The starting design was a 63-residue minibinder modelled against LolA, the outer membrane lipoprotein carrier protein of Gammaproteobacteria.

Target sequence: MKWIVLFSLCFSIFGDSLKIFKSPLNFNSSITINNERGLVSSGDIFYRNGNFIYSLKLPSDQIIASDKKNIYVQDNDFNQVMIYKNDNSFFLQDLLNNAYKTENFPCPDNCFKIKPDDNSSFKEALISRKDQSIDWIRVLDVKDERILIKFENFKVESSNITYVIPNNYEIINND

Starting binder sequence: RERKKRLRQRLLKENIKEIKKAQRALAASSDDDDDDKGIIALFFFLFYFFKYWQKVLEEEAEE

Modelled complex:
């Protein structure tokens, strides 16, 4: 008797429907954002389990970084870094899948929907997911403009990242 | 030039307030944290920073 086969079937039923991703997602990707008129933003993101560095190229040369302590917004037009405290500094690592479940949508792969609250700037957001990648996010904003965020050249990557404020930049701490 | 700098600082402060509100609602609305919360938080950062830049470009173009 193959109890592993029986438990594999049971685990498949319980596990597959409860999580967007099976493991912590670490990746690098290019990002483009299009509205109905065309390309409006592009950049590169280095994402490490909730921490990230986003190097924006269009519409302006900026860096946005987030770690467990701070949000940094580096404005290269003015040689300035604005620092904000990251309110969600407790990174909860949790083995249970609870708040967000996948829903079947008419898209090529499984998608899930992010529900707006009463004050959200969007009416609907759909994320196309695969086991260990994101392809796109489609957003309907509150003015009914359709926005497409594409993840291009997505690569799983776990090497450490570190944001460092450039020398000689003005630092503005907004706490 | 200094006016543009102050405009960006004001709009960014407003935008960060929205990001923090969304992050706090995300943390409160789920039973447990996991990798999905991190990706949802990334969505909020990407979308709201995109909205911030839309406002910056609109207001800078009018001057």

The binder lay on the target as two helices joined by a loop. In the first, K5 formed a salt bridge with target E170, R8 paired with target D75 and D77, and L12 rested on the target's strands. The second presented a largely hydrophobic stretch, from I39 to W53, to aliphatic and aromatic target residues such as Y47, F52, Y54, F122 and V139. All structures, and all gains or losses in binding, were computed rather than measured. Each trial was compared with the current lead, initially the starting design.

Trial 1 combined R1E and R8S, and the variant was predicted to bind far less tightly than the current lead. It could not be placed reliably on the target. Binder R1 had only grazed target F78, whereas R8 had formed salt bridges with target D75 and D77. Removing positive charge near these aspartates was a plausible cause, although the mutations were not separated.

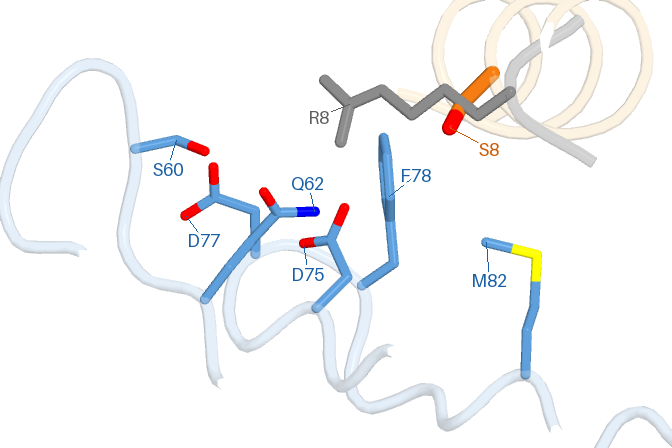
R8S beside target D75, D77 and F78, with the old side chain in gray, the new one in orange and target residues in blue. In every panel, a dashed line is a polar contact in that particular model; a bond that most other predictions lack is treated as absent in the text.

For D32M, in trial 2, predicted binding was higher. The aspartate in the binder's loop had made no consistent contact, while methionine packed against target T102, and binder Q23 gained a hydrogen bond to target N86. A flexible, nonpolar side chain probably suited the threonine's methyl group better than a short, charged one. This variant became the current lead.

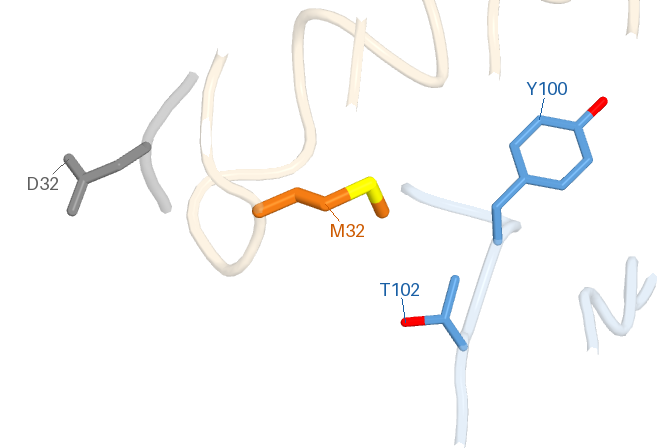
D32M near target Y100 and T102, with the old binder laid onto the new pose.

In trial 3, Q23E and L42M together left the binder on par with the current lead in predicted binding. Glutamate lost the glutamine's hydrogen bond to target N86. Methionine kept the leucine's contacts with target I45 and Y47, but exchanged F52 for F27 and F151. This hydrophobic pocket seemed to accept either shape, though opposing effects could have cancelled. Neither mutation was kept.

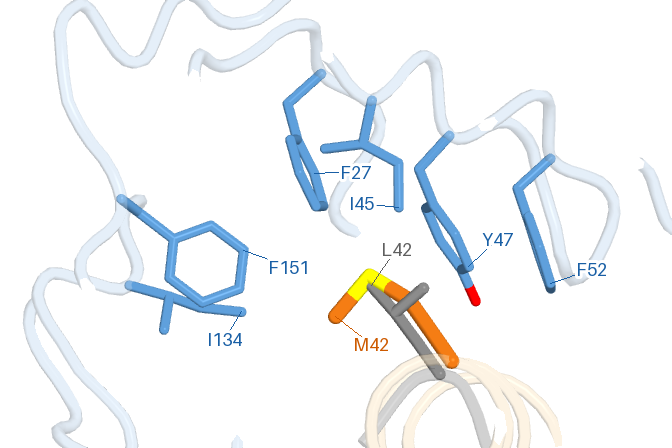
L42M among target F27, I45, Y47, F52 and F151.

When L12A was made in trial 4, the computed affinity climbed. Leucine had touched target V73, M82 and Y84, and alanine retained only M82. Nearby, however, binder K5 gained packing against target Q80, and binder Q9 against target I172. The smaller side chain may have let the first helix settle more favorably, though the contacts did not establish this. L12A joined D32M in the current lead.

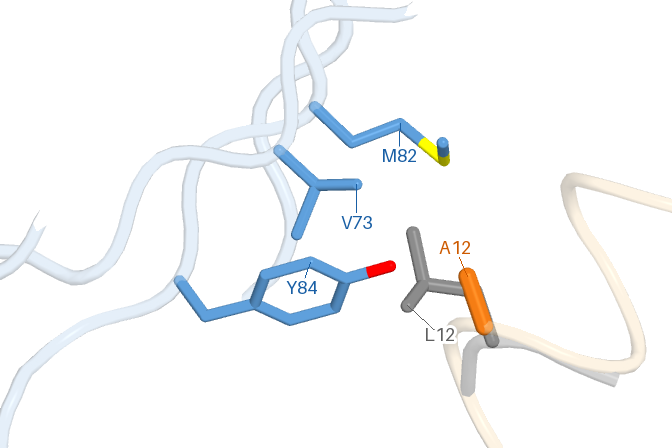
L12A facing target V73, M82 and Y84.

Relative to the current lead, M32E in trial 5 gave a poorer predicted binder. Glutamate hydrogen bonded to target T102, where methionine had packed, and binder W53 lost a hydrogen bond to target Q62. The new bond apparently did not repay the loss of nonpolar contact, perhaps because a carboxylate is costly to draw out of water. Methionine stayed.

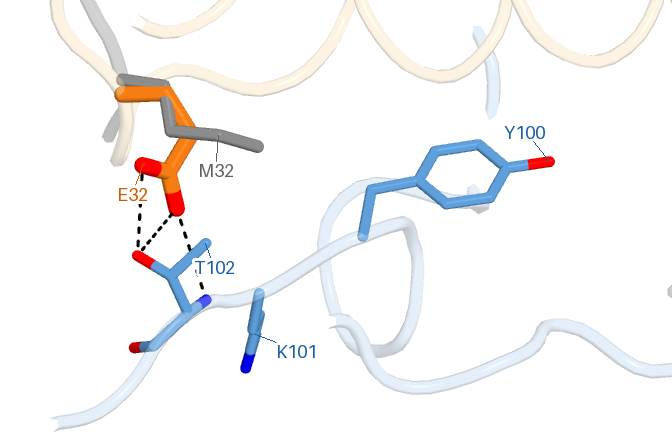
M32E alongside target Y100, K101 and T102.

The F50Y variant of trial 6 was expected to bind about as well as the current lead. Tyrosine preserved the ring's packing on target I33, V40 and I147 and added a hydrogen bond to target N35, while binder K51 lost its salt bridge with target D141. There was evidently room for the hydroxyl, but no net benefit, and it was not adopted.

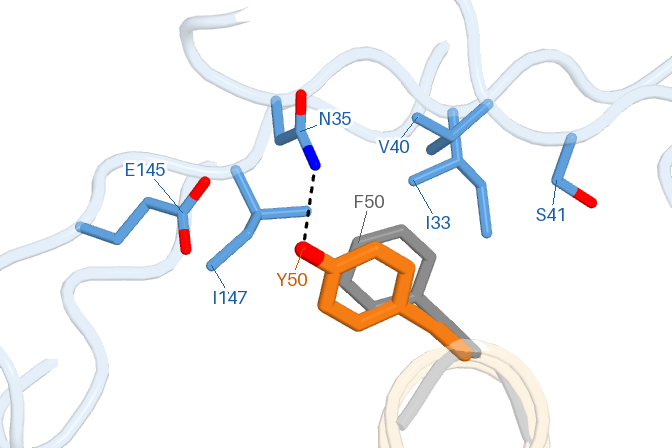
F50Y with target I33, N35, V40 and I147.

Trial 7 paired Q9R with D33P, and the model suggested that this variant might well bind less tightly. Arginine still packed on target M82 and I172 but lost the glutamine's hydrogen bond to target Q80. Proline gave up the aspartate's salt bridge with target K19 and would also have restricted the loop's backbone. Either could have been responsible, and both were discarded.

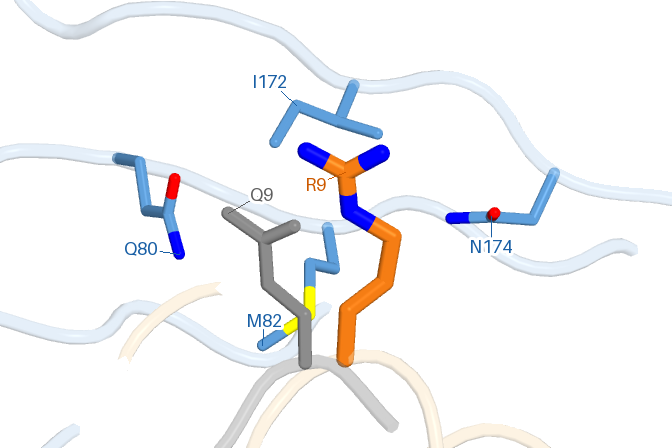
Q9R near target Q80, M82 and I172.

For R8H, in trial 8, predicted binding was much lower. Histidine still lay against target F78, but offered only a hydrogen bond to target D75 in place of arginine's salt bridges with D75 and D77. Being shorter and mostly uncharged, it was poorly suited to this acidic pair. The result suggested that losing R8 could also have sufficed to explain trial 1. Arginine was retained.

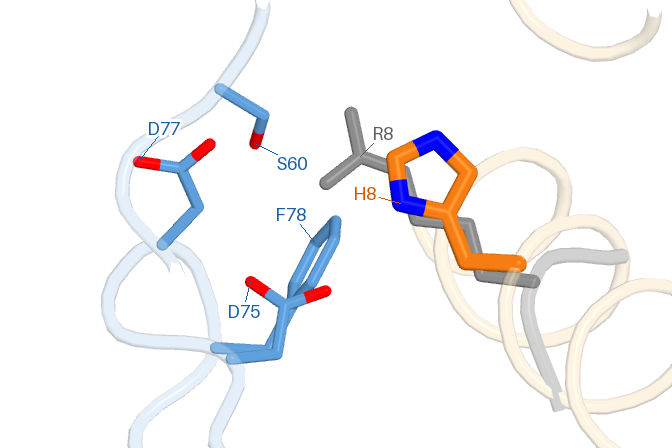
R8H beside target D75, D77 and F78.

In terms of predicted binding, F50R in trial 9 left the binder level with the current lead. Arginine packed on target I33, V40 and I147 as phenylalanine had, presumably through its aliphatic stem, although binder K51 again lost its salt bridge with target D141. With F50Y, this implied that the site accepted long side chains without requiring a ring. The lead was unchanged.

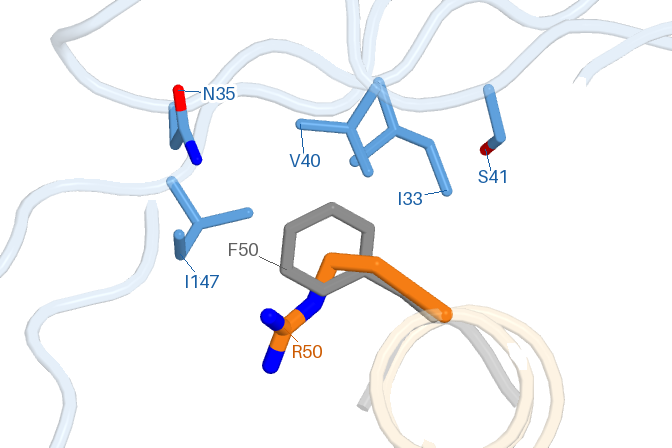
F50R against target I33, V40 and I147.

When N15M and K20L were introduced in trial 10, the modelled affinity rose. Asparagine had lacked a consistent partner, whereas methionine reached target I64. Leucine packed against target N86, replacing the lysine's hydrogen bond to the backbone of target K85. Binder R8 also gained packing against target D75 and D77. Extra nonpolar surface on the first helix probably helped, but neither mutation could be credited alone. Both entered the current lead.

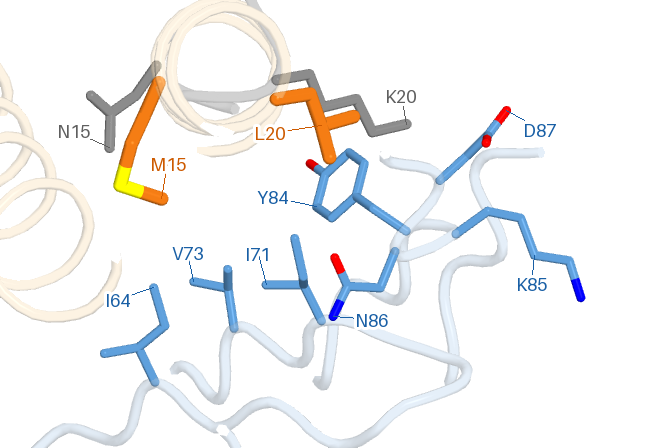
N15M and K20L near target I64, K85 and N86.

In trial 11, K4Q with M32E made a poorer binder than the current lead, according to the prediction. Glutamine packed on target F78 as lysine had, while glutamate lost the methionine's contact with target T102, and binder D33 lost its salt bridge with target K19. Trial 5 made M32E the likelier cause, without clearing K4Q. Neither was carried forward.

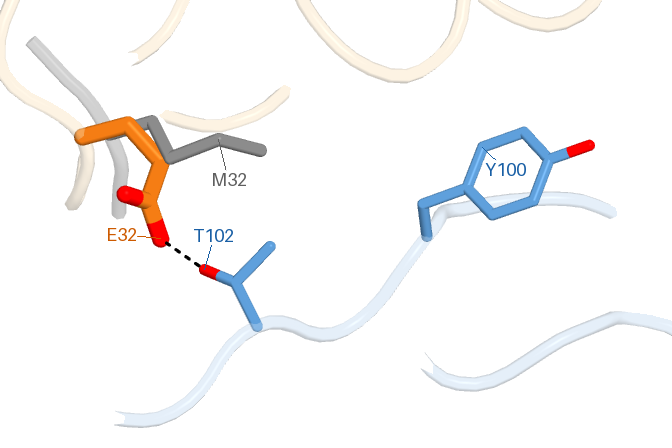
M32E near target Y100 and T102.

Versus the current lead, the variant with K5R and F47Y in trial 12 was probably an equally good binder, as modelled. Arginine maintained the lysine's salt bridge with target E170 and added a hydrogen bond to target Q80. Tyrosine stayed on target F122 and V139 but no longer touched S121. Both conservative substitutions preserved the main chemistry of their sites, and neither was kept.

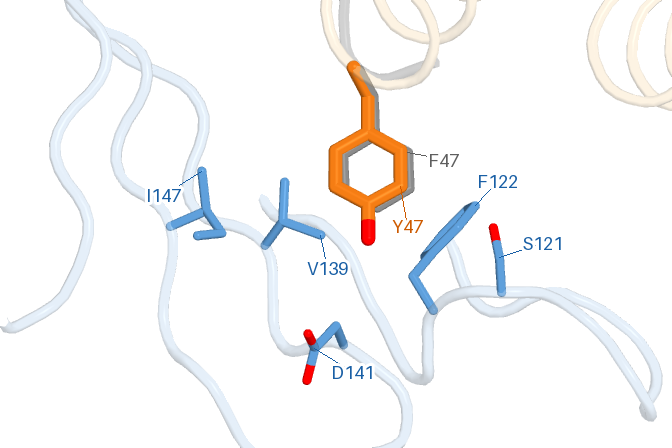
F47Y among target S121, F122 and V139.

Taken alone in trial 13, now in the lead carrying M15 and L20, M32E was predicted to weaken binding. Glutamate left target T102 and only brushed target Y100 and K101. Glutamate had thus fared worse than methionine with or without a hydrogen bond, as had the original aspartate, which pointed to a preference for a nonpolar residue over an acidic one. Methionine again remained.

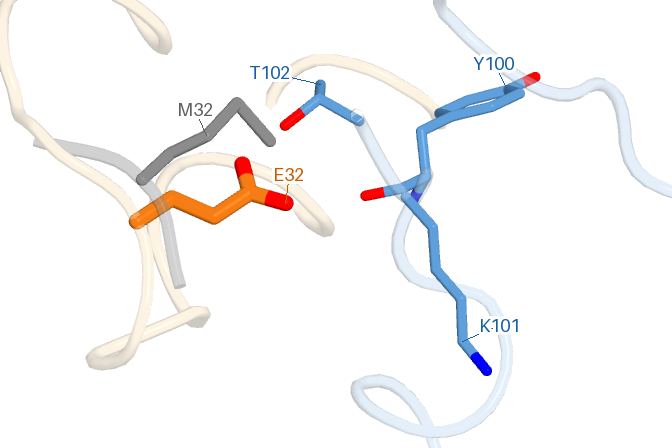
M32E beside target Y100, K101 and T102.

For K5R by itself, in trial 14, computed binding held steady. Arginine again kept the packing on target F78 and the salt bridge with target E170, and hydrogen bonded to target Q80. Either basic residue seemed to serve, and the similar result in trial 12 suggested that F47Y had also been roughly neutral. The lead kept its lysine.

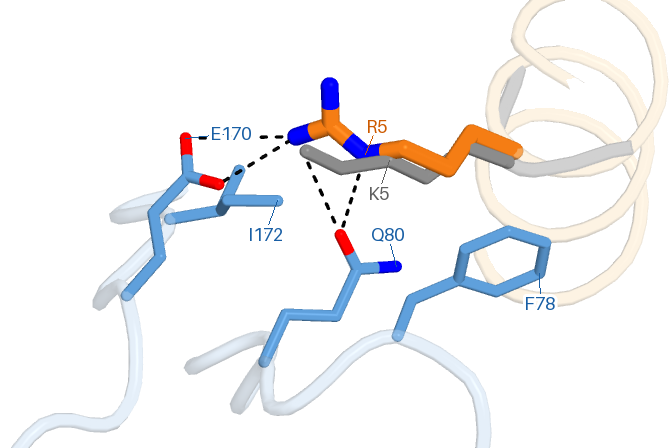
K5R with target F78, Q80 and E170.

In trial 15, D35N and F49M together made the binder inferior to the current lead in predicted binding. Asparagine packed on target P24, where aspartate had no stable contact. Methionine retained the phenylalanine's contacts with target Y54 and L56 but lost I64, as did binder M15. Thinner coverage of that hydrophobic patch may have been the cause, but it was not isolated. Both mutations were dropped.

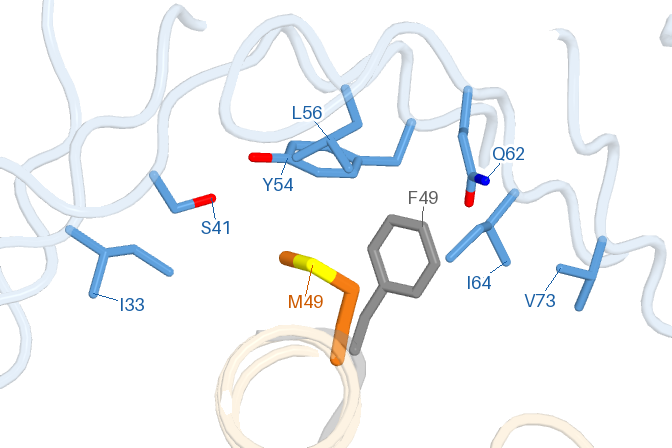
F49M near target Y54, L56 and I64.

With L57F, in trial 16, the expected affinity was preserved. Phenylalanine packed on target P59 as leucine had, while binder W53 lost contact with target P59 and S60. The larger ring may merely have taken over surface from its neighbor, and it was not retained.

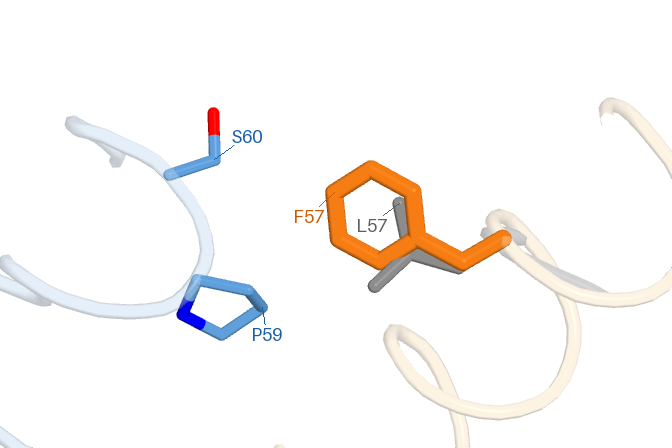
L57F next to target P59 and S60.

Relative to the current lead, Q9I in trial 17 gave an equivalent predicted binder. Glutamine in this lead packed on target M82, and isoleucine touched both M82 and I172. A polar side chain therefore appeared unnecessary here, but the added hydrophobic contact brought no clear gain. Glutamine stayed.

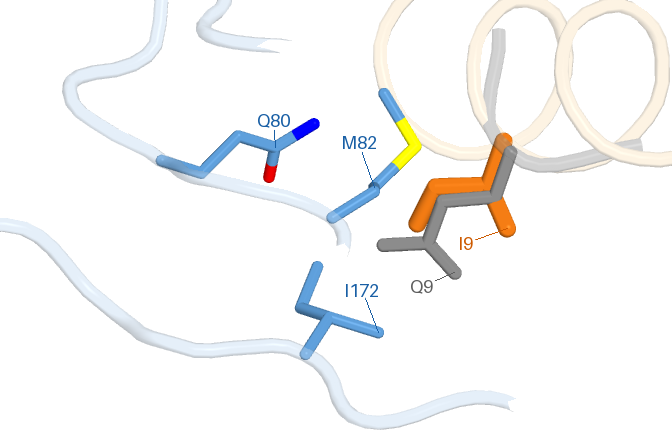
Q9I near target Q80, M82 and I172.

Trial 18 combined F44P and F45R, giving by far the weaker predicted binder against the current lead. No dependable pose emerged. Binder F44 had packed on target Y100 and F122, and binder F45 on target F52, I64, S66 and I71. Proline probably disrupted the helix, and arginine would have brought charge into a largely hydrophobic site. Their effects could not be separated, and both were rejected.

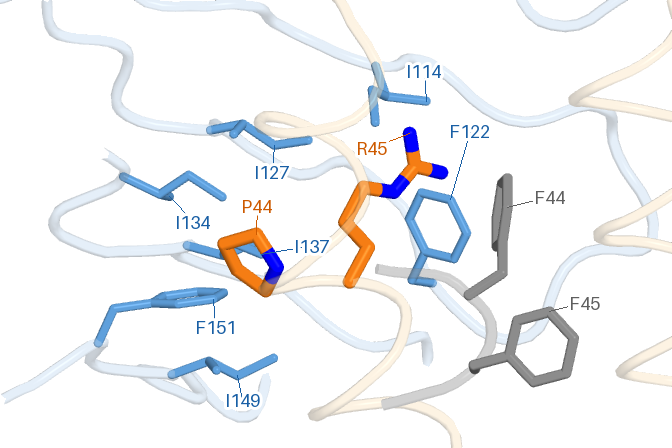
F44P and F45R with target residues including I114, F122 and I137, the variant laid onto the earlier design's pose.

The best design overall was the lead from trial 10, carrying L12A, N15M, K20L and D32M. It was predicted to bind far better than the starting design, and its interface was modelled with confidence.

Final binder sequence: RERKKRLRQRLAKEMIKEILKAQRALAASSDMDDDDKGIIALFFFLFYFFKYWQKVLEEEAEE

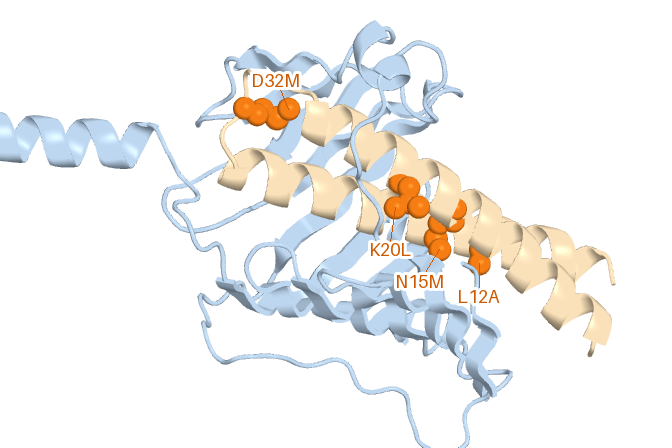
The whole final complex, with the target in pale blue, the binder in pale orange and side chains that differ from the start as orange spheres.

For this target, the predictions favored an intact hydrophobic helix combined with a well-placed positive charge. Binder I39, L42, F43, F44, F45, F47, F49 and W53 covered the nonpolar surface around target Y47, F52, Y54, L56, I64, F122 and V139, although several were never varied. Arginine at binder position 8, facing target D75 and D77, was the clearest single requirement, while lysine or arginine at position 5 served target E170. The predictions also preferred a small alanine at position 12 against target M82, methionine at 32 against target T102 and, as a pair, methionine at 15 and leucine at 20 against target I64 and N86. Binder positions 9, 50 and 57 tolerated some variation, and added hydrogen bonds did not by themselves improve predicted binding.

The changes to avoid, on these predictions, were replacing R8 with a shorter, uncharged residue, placing an acid at position 32, and introducing proline and charge together into the middle of the hydrophobic helix. More tentatively, since each was changed only alongside another mutation, the predictions favored keeping the binder's D33 salt bridge to target K19 and its aromatic ring at position 49.